# Minibinder substitutions against a Dehalobacter protein

The target was the AMP-binding enzyme C-terminal domain-containing protein from Dehalobacter.

Target sequence: MSGYAALPDSEILNGRELDGLIVNDKFVSYYQVESALYNYPKVFEAGVIVNSQDGESVILKVYLALEDSFSAKEEREQYCLKVEQYIRNSFSFKMPIRVLIREKLPMTRSGKILRSVLRDY

Starting binder sequence: QLPGETEFETYRRHYRELVAYRKQGRVSDADMQAVQQAYLEYQYAADEPRGYRELLALQERLIRAAQ

The two are predicted to dock like this:
């Protein structure tokens, strides 16, 4: 069992087991990471997923839709680096973190984010 | 809710209004964080549209207070 893969979950919210990952022998749910992201400036929608199938490396993918678009590519890149550092420091993550800005996140008709779609989004 | 607008479209429009009010100092950062945490809780709700109406009601209270 890797320390970065999805593991037996012990956390339940609204009667549902939460997906997440193990870091330093502690479970961190995607809900916890998303909650932290919703507290970060400019974040309108956030969804995270672990991608563990690319060459056996574990990568945390962070998808964001923002309040405002950036006019310059460099501003967007710097924002993404700051989000990466914020999440890495908040949870002591050691794996690569990829922050991806999207115009909108994939959703059901009721506006719920489709996590299964995020994996390849 | 505007004619022809889905509830999700209403949520997005209200959110943009709240962002504008925050820039004016009429909505606090804490209020915006509460809206976003409620949105996150909606994302994880086992139930359907009842939670969505509560989310919209929260936004509407903040908009009214800011006006």
């Amino acid at each position: 069992m890797s320390g970065y893969a999805a593991l037996p979950d012990s956390e339940i919210l609204n009667g549902r087991e939460l997906d997440g990952l193990i870091v330093n022998d502690k479970f961190v749910s995607y809900y916890q990471v998303e909650s932290a992201l919703y507290n970060y400036p400019k974040v309108f929608e956030a969804g995270v997923i672990v991608n563990s199938q690319d060459g056996e490396s574990v990568i945390l993918k962070v998808y964001l839709a923002l309040e405002d678009s950036f006019s310059a590519k460099e501003e967007r890149e710097q924002y993404c680096l700051k989000v990466e550092q914020y999440i890495r420091n908040s949870f002591s993550f050691k794996m690569p973190i990829r922050v991806l800005i999207r115009e909108k996140l994939p959703m059901t008709r009721s506006g719920k984010i489709l996590r299964s779609v995020l994996r390849d989004y | 809710q505007l004619p022809g607008e889905t509830e999700f479209e209403t949520y997005r429009r209200h959110y943009r209004e709240l962002v504008a009010y925050r820039k004016q100092g009429r909505v606090s950062d804490a209020d915006m964080q509460a809206v976003q945490q409620a949105y996150l809780e909606y994302q994880y709700a086992a139930d359907e549209p009842r939670g969505y109406r509560e989310l919209l009601a929260l936004q509407e209270r903040l908009i009214r207070a800011a006006q």

All structures and binding effects described here were predicted by computation, and none was measured.

## Val19Tyr + Gln36Phe

This design ranked far lower than the starting binder, which remained the template. In binder helix 2, Gln36 had hydrogen-bonded to the backbone of target Val43 and Phe44. Phenylalanine lay against target Tyr38 and Phe44 but could not make those bonds. That loss may have outweighed Tyr19's new hydrogen bond to target Asp68.

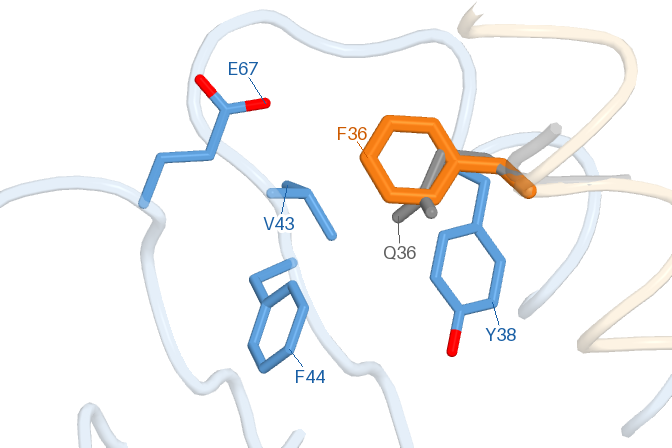
Gln36Phe near target Tyr38, Val43 and Phe44, with the old side chain gray, the new one orange and target residues blue. The close-ups each come from a single predicted structure, whose polar contacts are dashed; some don't hold up in repeat predictions, and the text doesn't count them.

## Arg12Ala + Tyr39Thr + Tyr44Thr

Together, these substitutions were expected to hurt badly, and the binder could not be placed reliably. In the template, Arg12 and Tyr39 both bonded to target Glu45, while Tyr44 rested on target Leu13, Leu18 and Tyr31 and hydrogen-bonded to Glu34 and Arg115. The shorter replacements probably could not reach those partners.

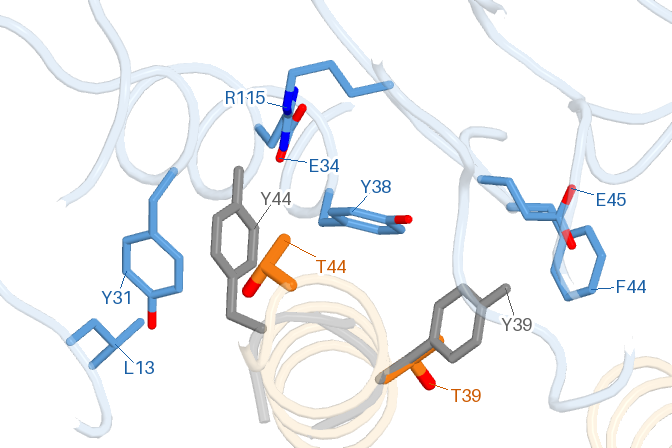
Tyr44Thr and Tyr39Thr laid onto the template's pose, near target Tyr31, Glu34, Tyr38 and Glu45.

## Arg12Leu + Arg22His + Tyr44Lys

The design ranked far below the template, with no trustworthy pose. Binder Arg12 and Arg22 had formed salt bridges with target Glu45 and Glu67, respectively. Giving up those charges along with the Tyr44 ring was a plausible cause.

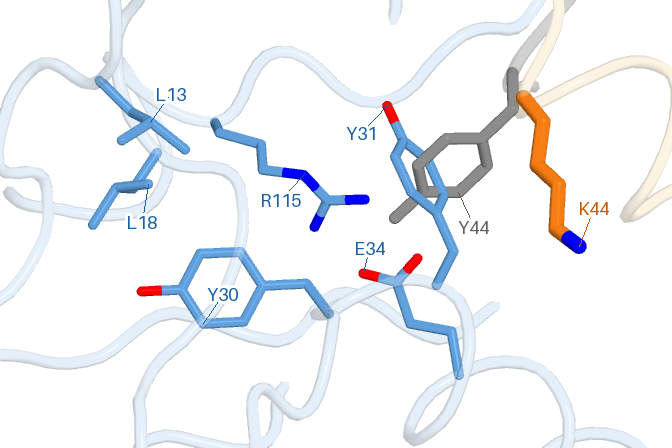
Tyr44Lys near target Leu13, Leu18, Tyr31, Glu34 and Arg115.

## Tyr39Arg + Leu40Arg

This pair was expected to hurt. Binder Leu40 had spanned target Tyr31, Glu34, Ser35 and Tyr38, whereas arginine met only Ser35. Position 39 traded its hydrogen bond to target Glu45 for one to the Gly111 backbone. Binder Gln36 and Gln37 also lost bonds to target Phe44 and Ser35, suggesting that helix 2 sat less well.

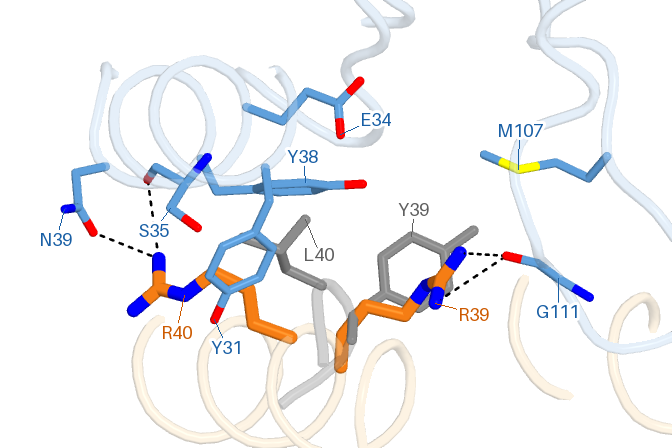
Leu40Arg and Tyr39Arg near target Tyr31, Ser35, Tyr38 and Gly111.

## Glu7Asn + Phe8Ala

This design ranked higher and became the template. Binder Phe8 had leaned on target Met107 and Gly111, and Glu7 had lacked a steady partner. Now both positions made main-chain hydrogen bonds with the backbone of target Arg109, and Asn7 touched target Ser110. Binder Arg12 also reached the backbone of target Leu105. Removing the ring may have let helix 1 approach this loop.

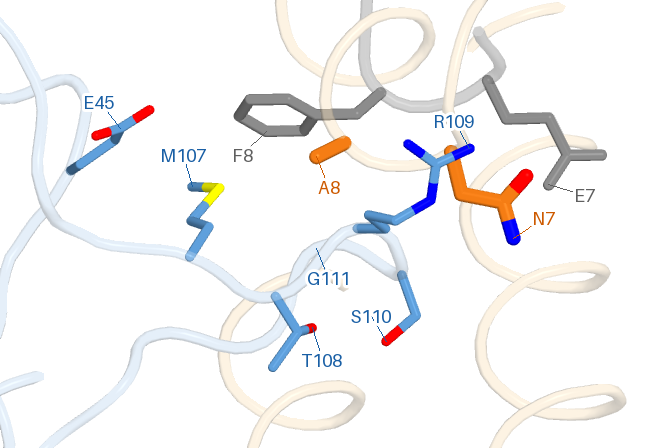
Phe8Ala and Glu7Asn near target Met107, Arg109, Ser110 and Gly111.

## Leu40Glu + Glu41Leu + Tyr42Ile

The combination ranked far lower than the new template, and its placement was uncertain. It put a charge where binder Leu40 had met target Tyr31 and Tyr38, and removed the Tyr42 hydroxyl that had bonded to the backbone of target Ser110. Either could have been costly.

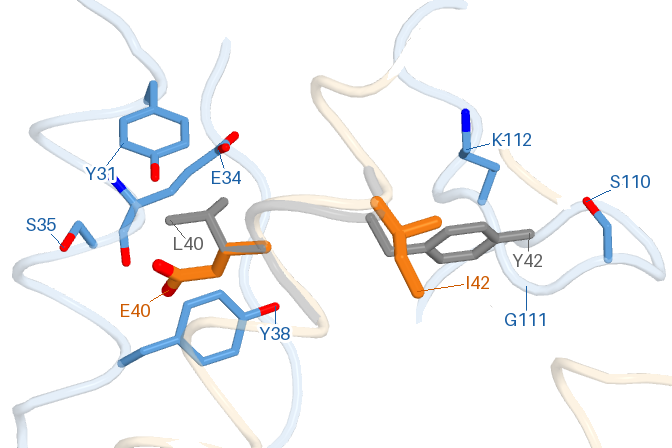
Leu40Glu and Tyr42Ile laid onto the template's pose, near target Tyr31, Tyr38, Ser110 and Lys112.

## Tyr11Arg + Tyr15Phe + Leu40Ala

These substitutions were expected to help, and all were carried forward. Where binder Tyr11 had only grazed target Phe44, arginine lay against it, bonded to its backbone and formed a salt bridge with target Glu45. Phe15 kept its packing but lost the hydrogen bond to target Glu67. Ala40 retained only target Tyr38, while binder Gln37 gained a bond to target Asn39. The new polar contacts may have repaid the lost packing, though no substitution could be credited alone.

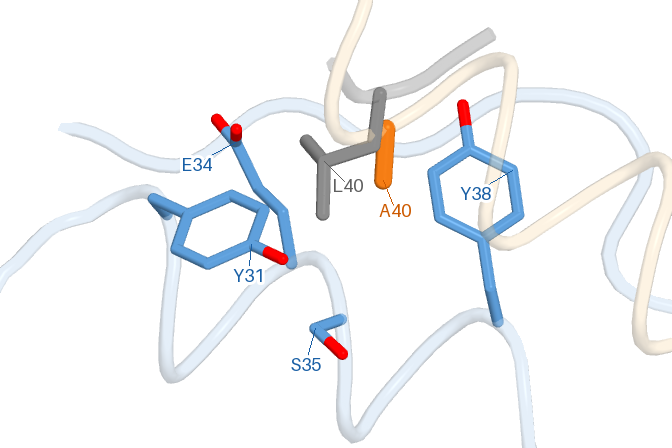
Leu40Ala near target Tyr31, Glu34, Ser35 and Tyr38.

## Phe15Gly

Glycine ranked higher, giving the next template. The ring's contacts with target Phe44 and Glu67 all but vanished, but binder Arg16 now settled against Phe44 and hydrogen-bonded to the backbone of target Leu66 and Glu67. The bulky side chain had probably been obstructing its neighbour.

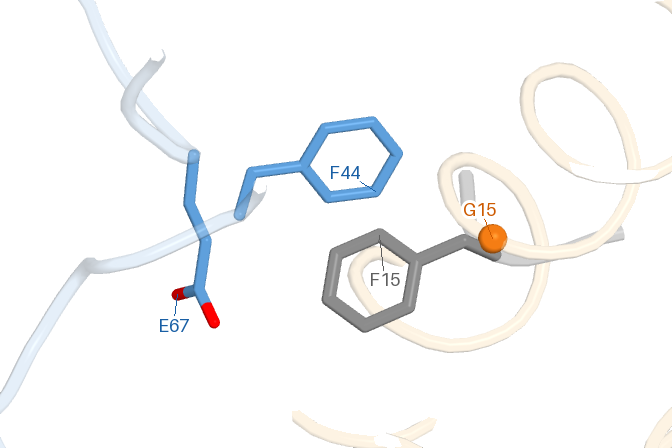
Phe15Gly near target Phe44 and Glu67.

## Gln33Arg

The ranking hardly moved, and the template was kept. Binder Gln33 had hydrogen-bonded to target Asn39, which arginine merely brushed, so that bond apparently contributed little.

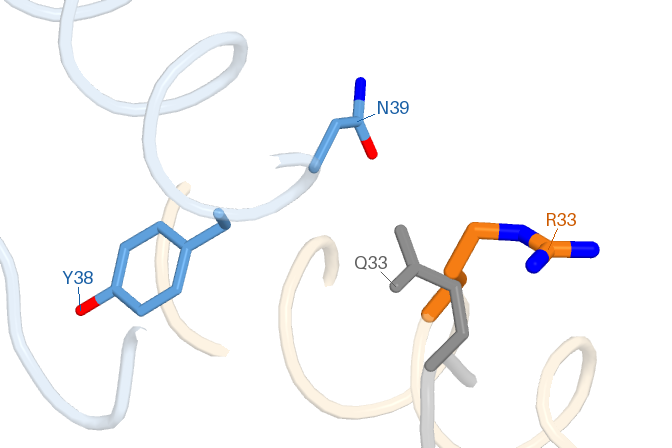
Gln33Arg near target Tyr38 and Asn39.

## Arg16Phe + Tyr39Lys

This design ranked about level with the template and was not adopted. Phe16 stayed on target Phe44 but lacked arginine's backbone bonds. Lys39 met target Tyr38 and bonded to the Phe44 backbone, while binder Arg11 took over from Tyr39 at the backbone of target Gly111. Gains and losses may have cancelled.

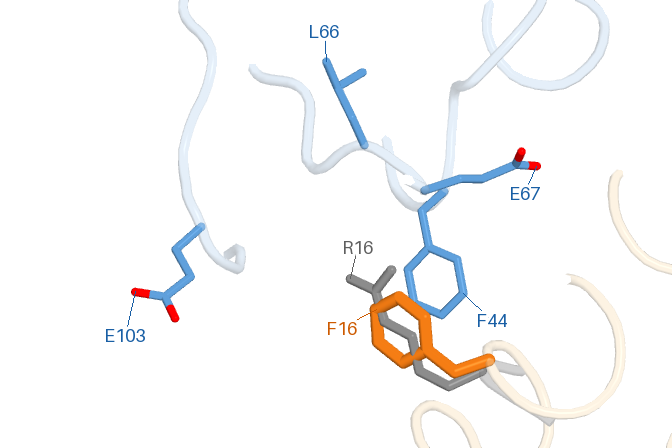
Arg16Phe near target Phe44, Leu66 and Glu67.

## Arg11Leu + Gln36Lys + Ala40Leu

The trio was expected neither to help nor to hurt, so the template stood. Leu11 gave up the salt bridge to target Glu45, but Lys36 made one to target Glu67 and still bonded to the Val43 backbone. Leu40 regained broad packing along the target helix, while binder Gln37 lost its bonds to target Ser35 and Asn39. This looked like another even trade.

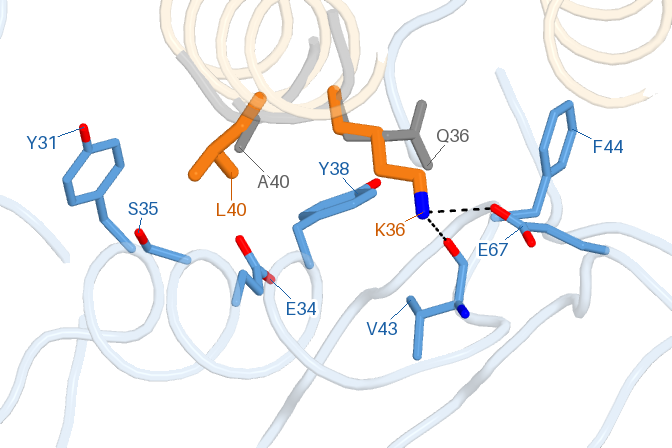
Gln36Lys and Ala40Leu near target Tyr31, Ser35, Tyr38, Val43 and Glu67.

## Arg12Tyr + Glu41Ile + Tyr42Leu

This design ranked lower. Tyr12 lay against target Phe44, Glu45 and Lys104, without arginine's salt bridge to Glu45 or its bond to the Leu105 backbone. Leu42 lost the backbone bond to target Ser110, and binder Asn7 let go of the same loop. Added packing, including Ile41 on target Leu13, apparently did not replace these polar anchors.

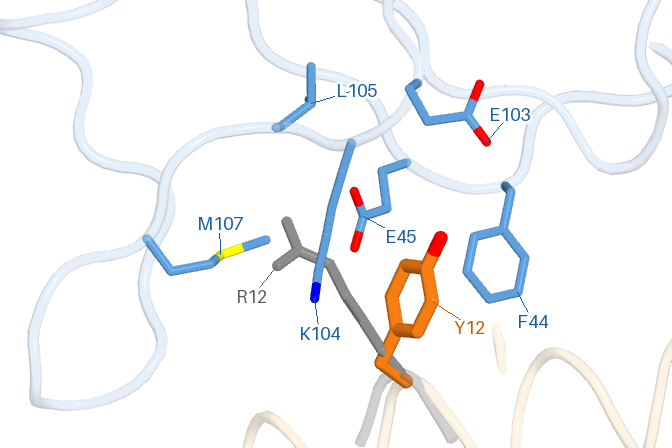
Arg12Tyr near target Phe44, Glu45, Lys104 and Leu105.

## Thr6Gln + Gln36Ile

These substitutions were expected to hurt. Ile36 still touched target Tyr38 but, like phenylalanine earlier, offered no side-chain donor to the backbone of target Val43 and Phe44. Gln6 had less contact with target Arg109 than threonine did, and binder Arg11 lost its salt bridge to target Glu45, so the cost may have been shared.

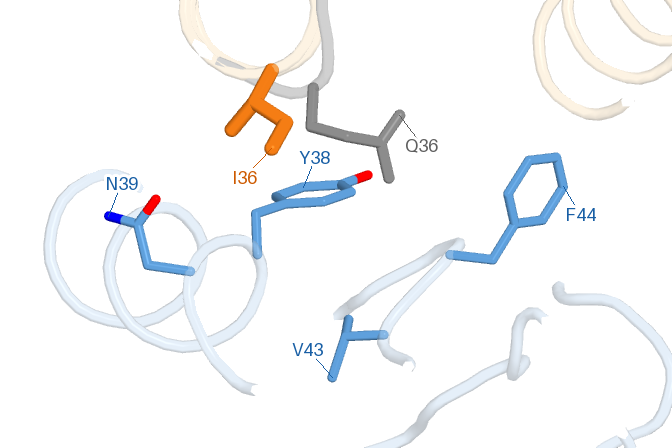
Gln36Ile near target Tyr38, Val43 and Phe44.

## Gln43Asp

Aspartate ranked about the same and was not retained. It kept glutamine's bond to the backbone of target Ile113 but lost the one to Gly111. A new salt bridge with target Arg115 may have offset both that loss and repulsion from nearby target Glu34.

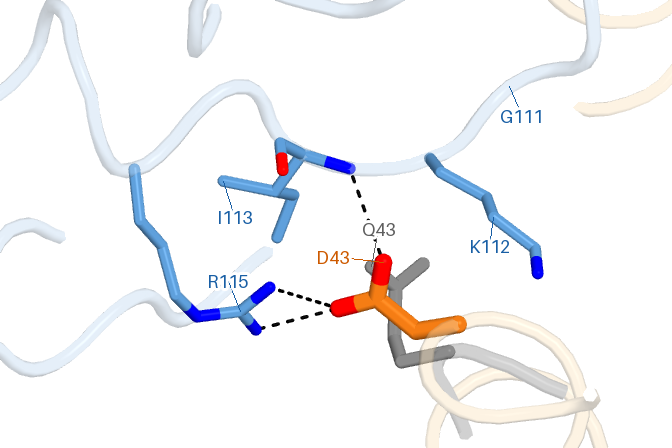
Gln43Asp near target Gly111, Ile113 and Arg115.

## Ala40Tyr

Tyrosine ranked lower than alanine. The ring added contact with target Tyr31 and Ser35, but binder Gln36 lost its bond to the backbone of target Phe44, and Gln37 its bonds to target Ser35. The same bonds had disappeared in the Arg40 design, suggesting that a very large residue here crowded the helices.

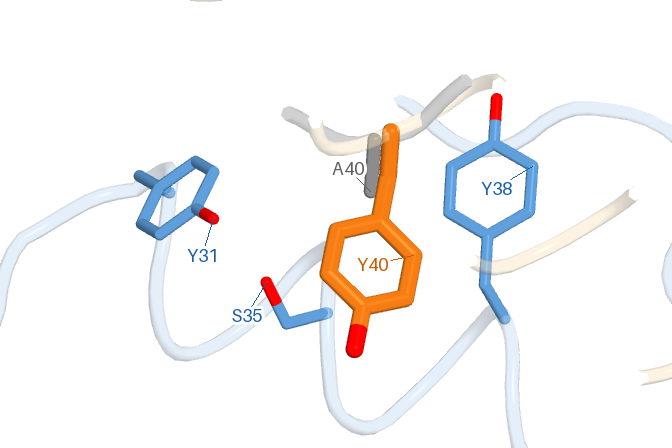
Ala40Tyr near target Tyr31, Ser35 and Tyr38.

## Arg11Glu + Glu41Pro + Gln43Glu

This set was expected to hurt severely, and the binder adopted a different pose. Position 11 left target Phe44 and Glu45 for Tyr31, Pro41 met target Arg16, and Glu43 paired with target Arg115 while lying near the like-charged Asp19. Charge reversal opposite Glu45 and a proline within helix 2 could each have disfavoured the original arrangement.

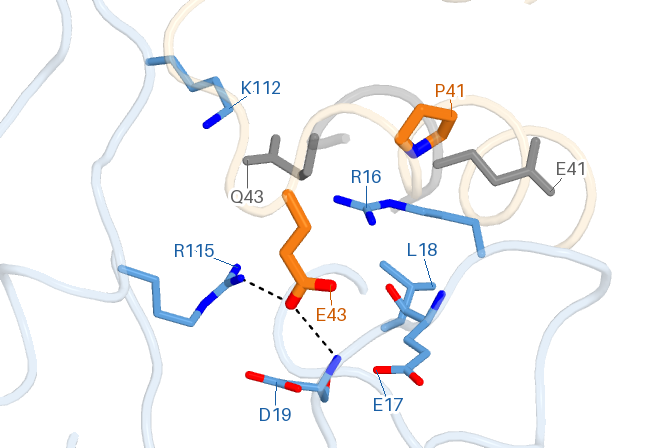
Gln43Glu and Glu41Pro near target Arg16, Leu18, Asp19 and Arg115, with the old binder laid onto the new pose.

## Asn7Glu

Restoring glutamate left the ranking essentially unchanged, and Asn7 stayed. Both residues touched target Ser110 and bonded to target Arg109 through the main chain. This pointed to Phe8Ala as the likelier source of the earlier pair's gain.

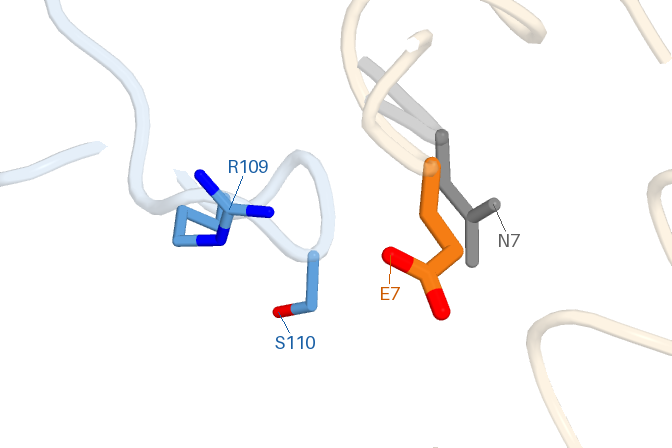
Asn7Glu near target Arg109 and Ser110.

## Glu17Gln

This substitution was expected to make little difference and was not kept. Neither side chain at binder position 17 had lasting contact with the target.

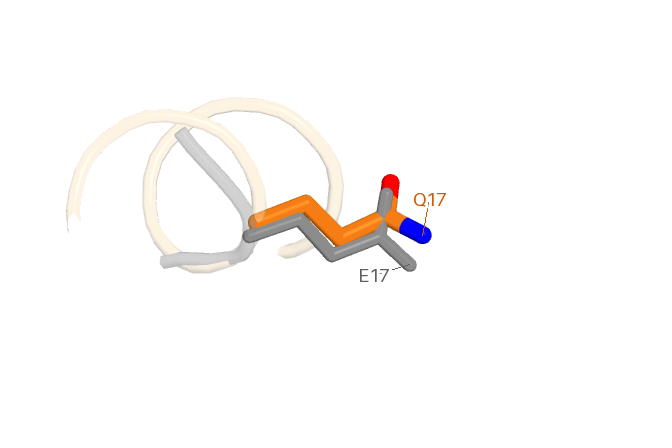
Glu17Gln, with no target residue close enough to be drawn.

## The final design and what the target wants

The best design was the template established by Phe15Gly. It differed from the start by Glu7Asn + Phe8Ala + Tyr11Arg + Tyr15Gly + Leu40Ala, ranked far higher, and had a confidently predicted interface.

Final sequence: QLPGETNAETRRRHGRELVAYRKQGRVSDADMQAVQQAYAEYQYAADEPRGYRELLALQERLIRAAQ

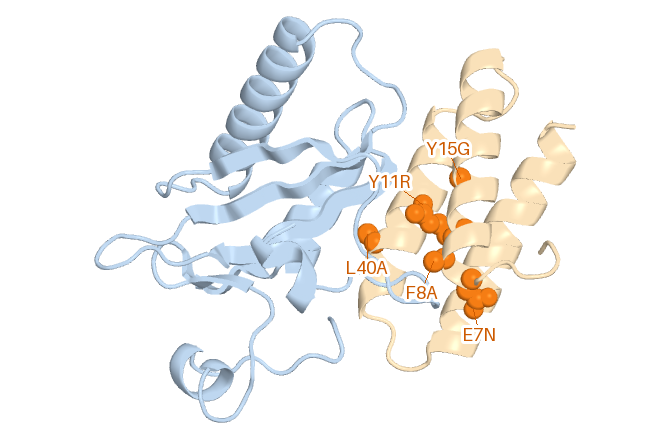
The final complex, with the target pale blue, the binder pale orange and side chains that differ from the start as orange spheres.

The predictions favoured a binder that reached the target's exposed backbone and acidic side chains. On helix 1, that meant arginines at 11 and 12 facing target Glu45 and at 22 facing Glu67. Small residues at 8 and 15 appeared to make room for backbone bonds at target Arg109, Leu66 and Glu67.

On helix 2, they favoured a hydrogen-bond donor at 36, with Gln37 free to reach target Ser35. Alanine suited position 40, and leucine was tolerated in combination. Tyr42 and Tyr44 anchored the binder near target Ser110 and Tyr31, although they were only ever replaced alongside other residues. Binder positions 7, 17, 33 and 43 accepted the polar alternatives tried.

The predictions argued against tyrosine at 40. Less directly, because substitutions came in groups, they also argued against charge at 40, nonpolar residues at 36, loss of Arg12, an acid at 11 and proline within helix 2.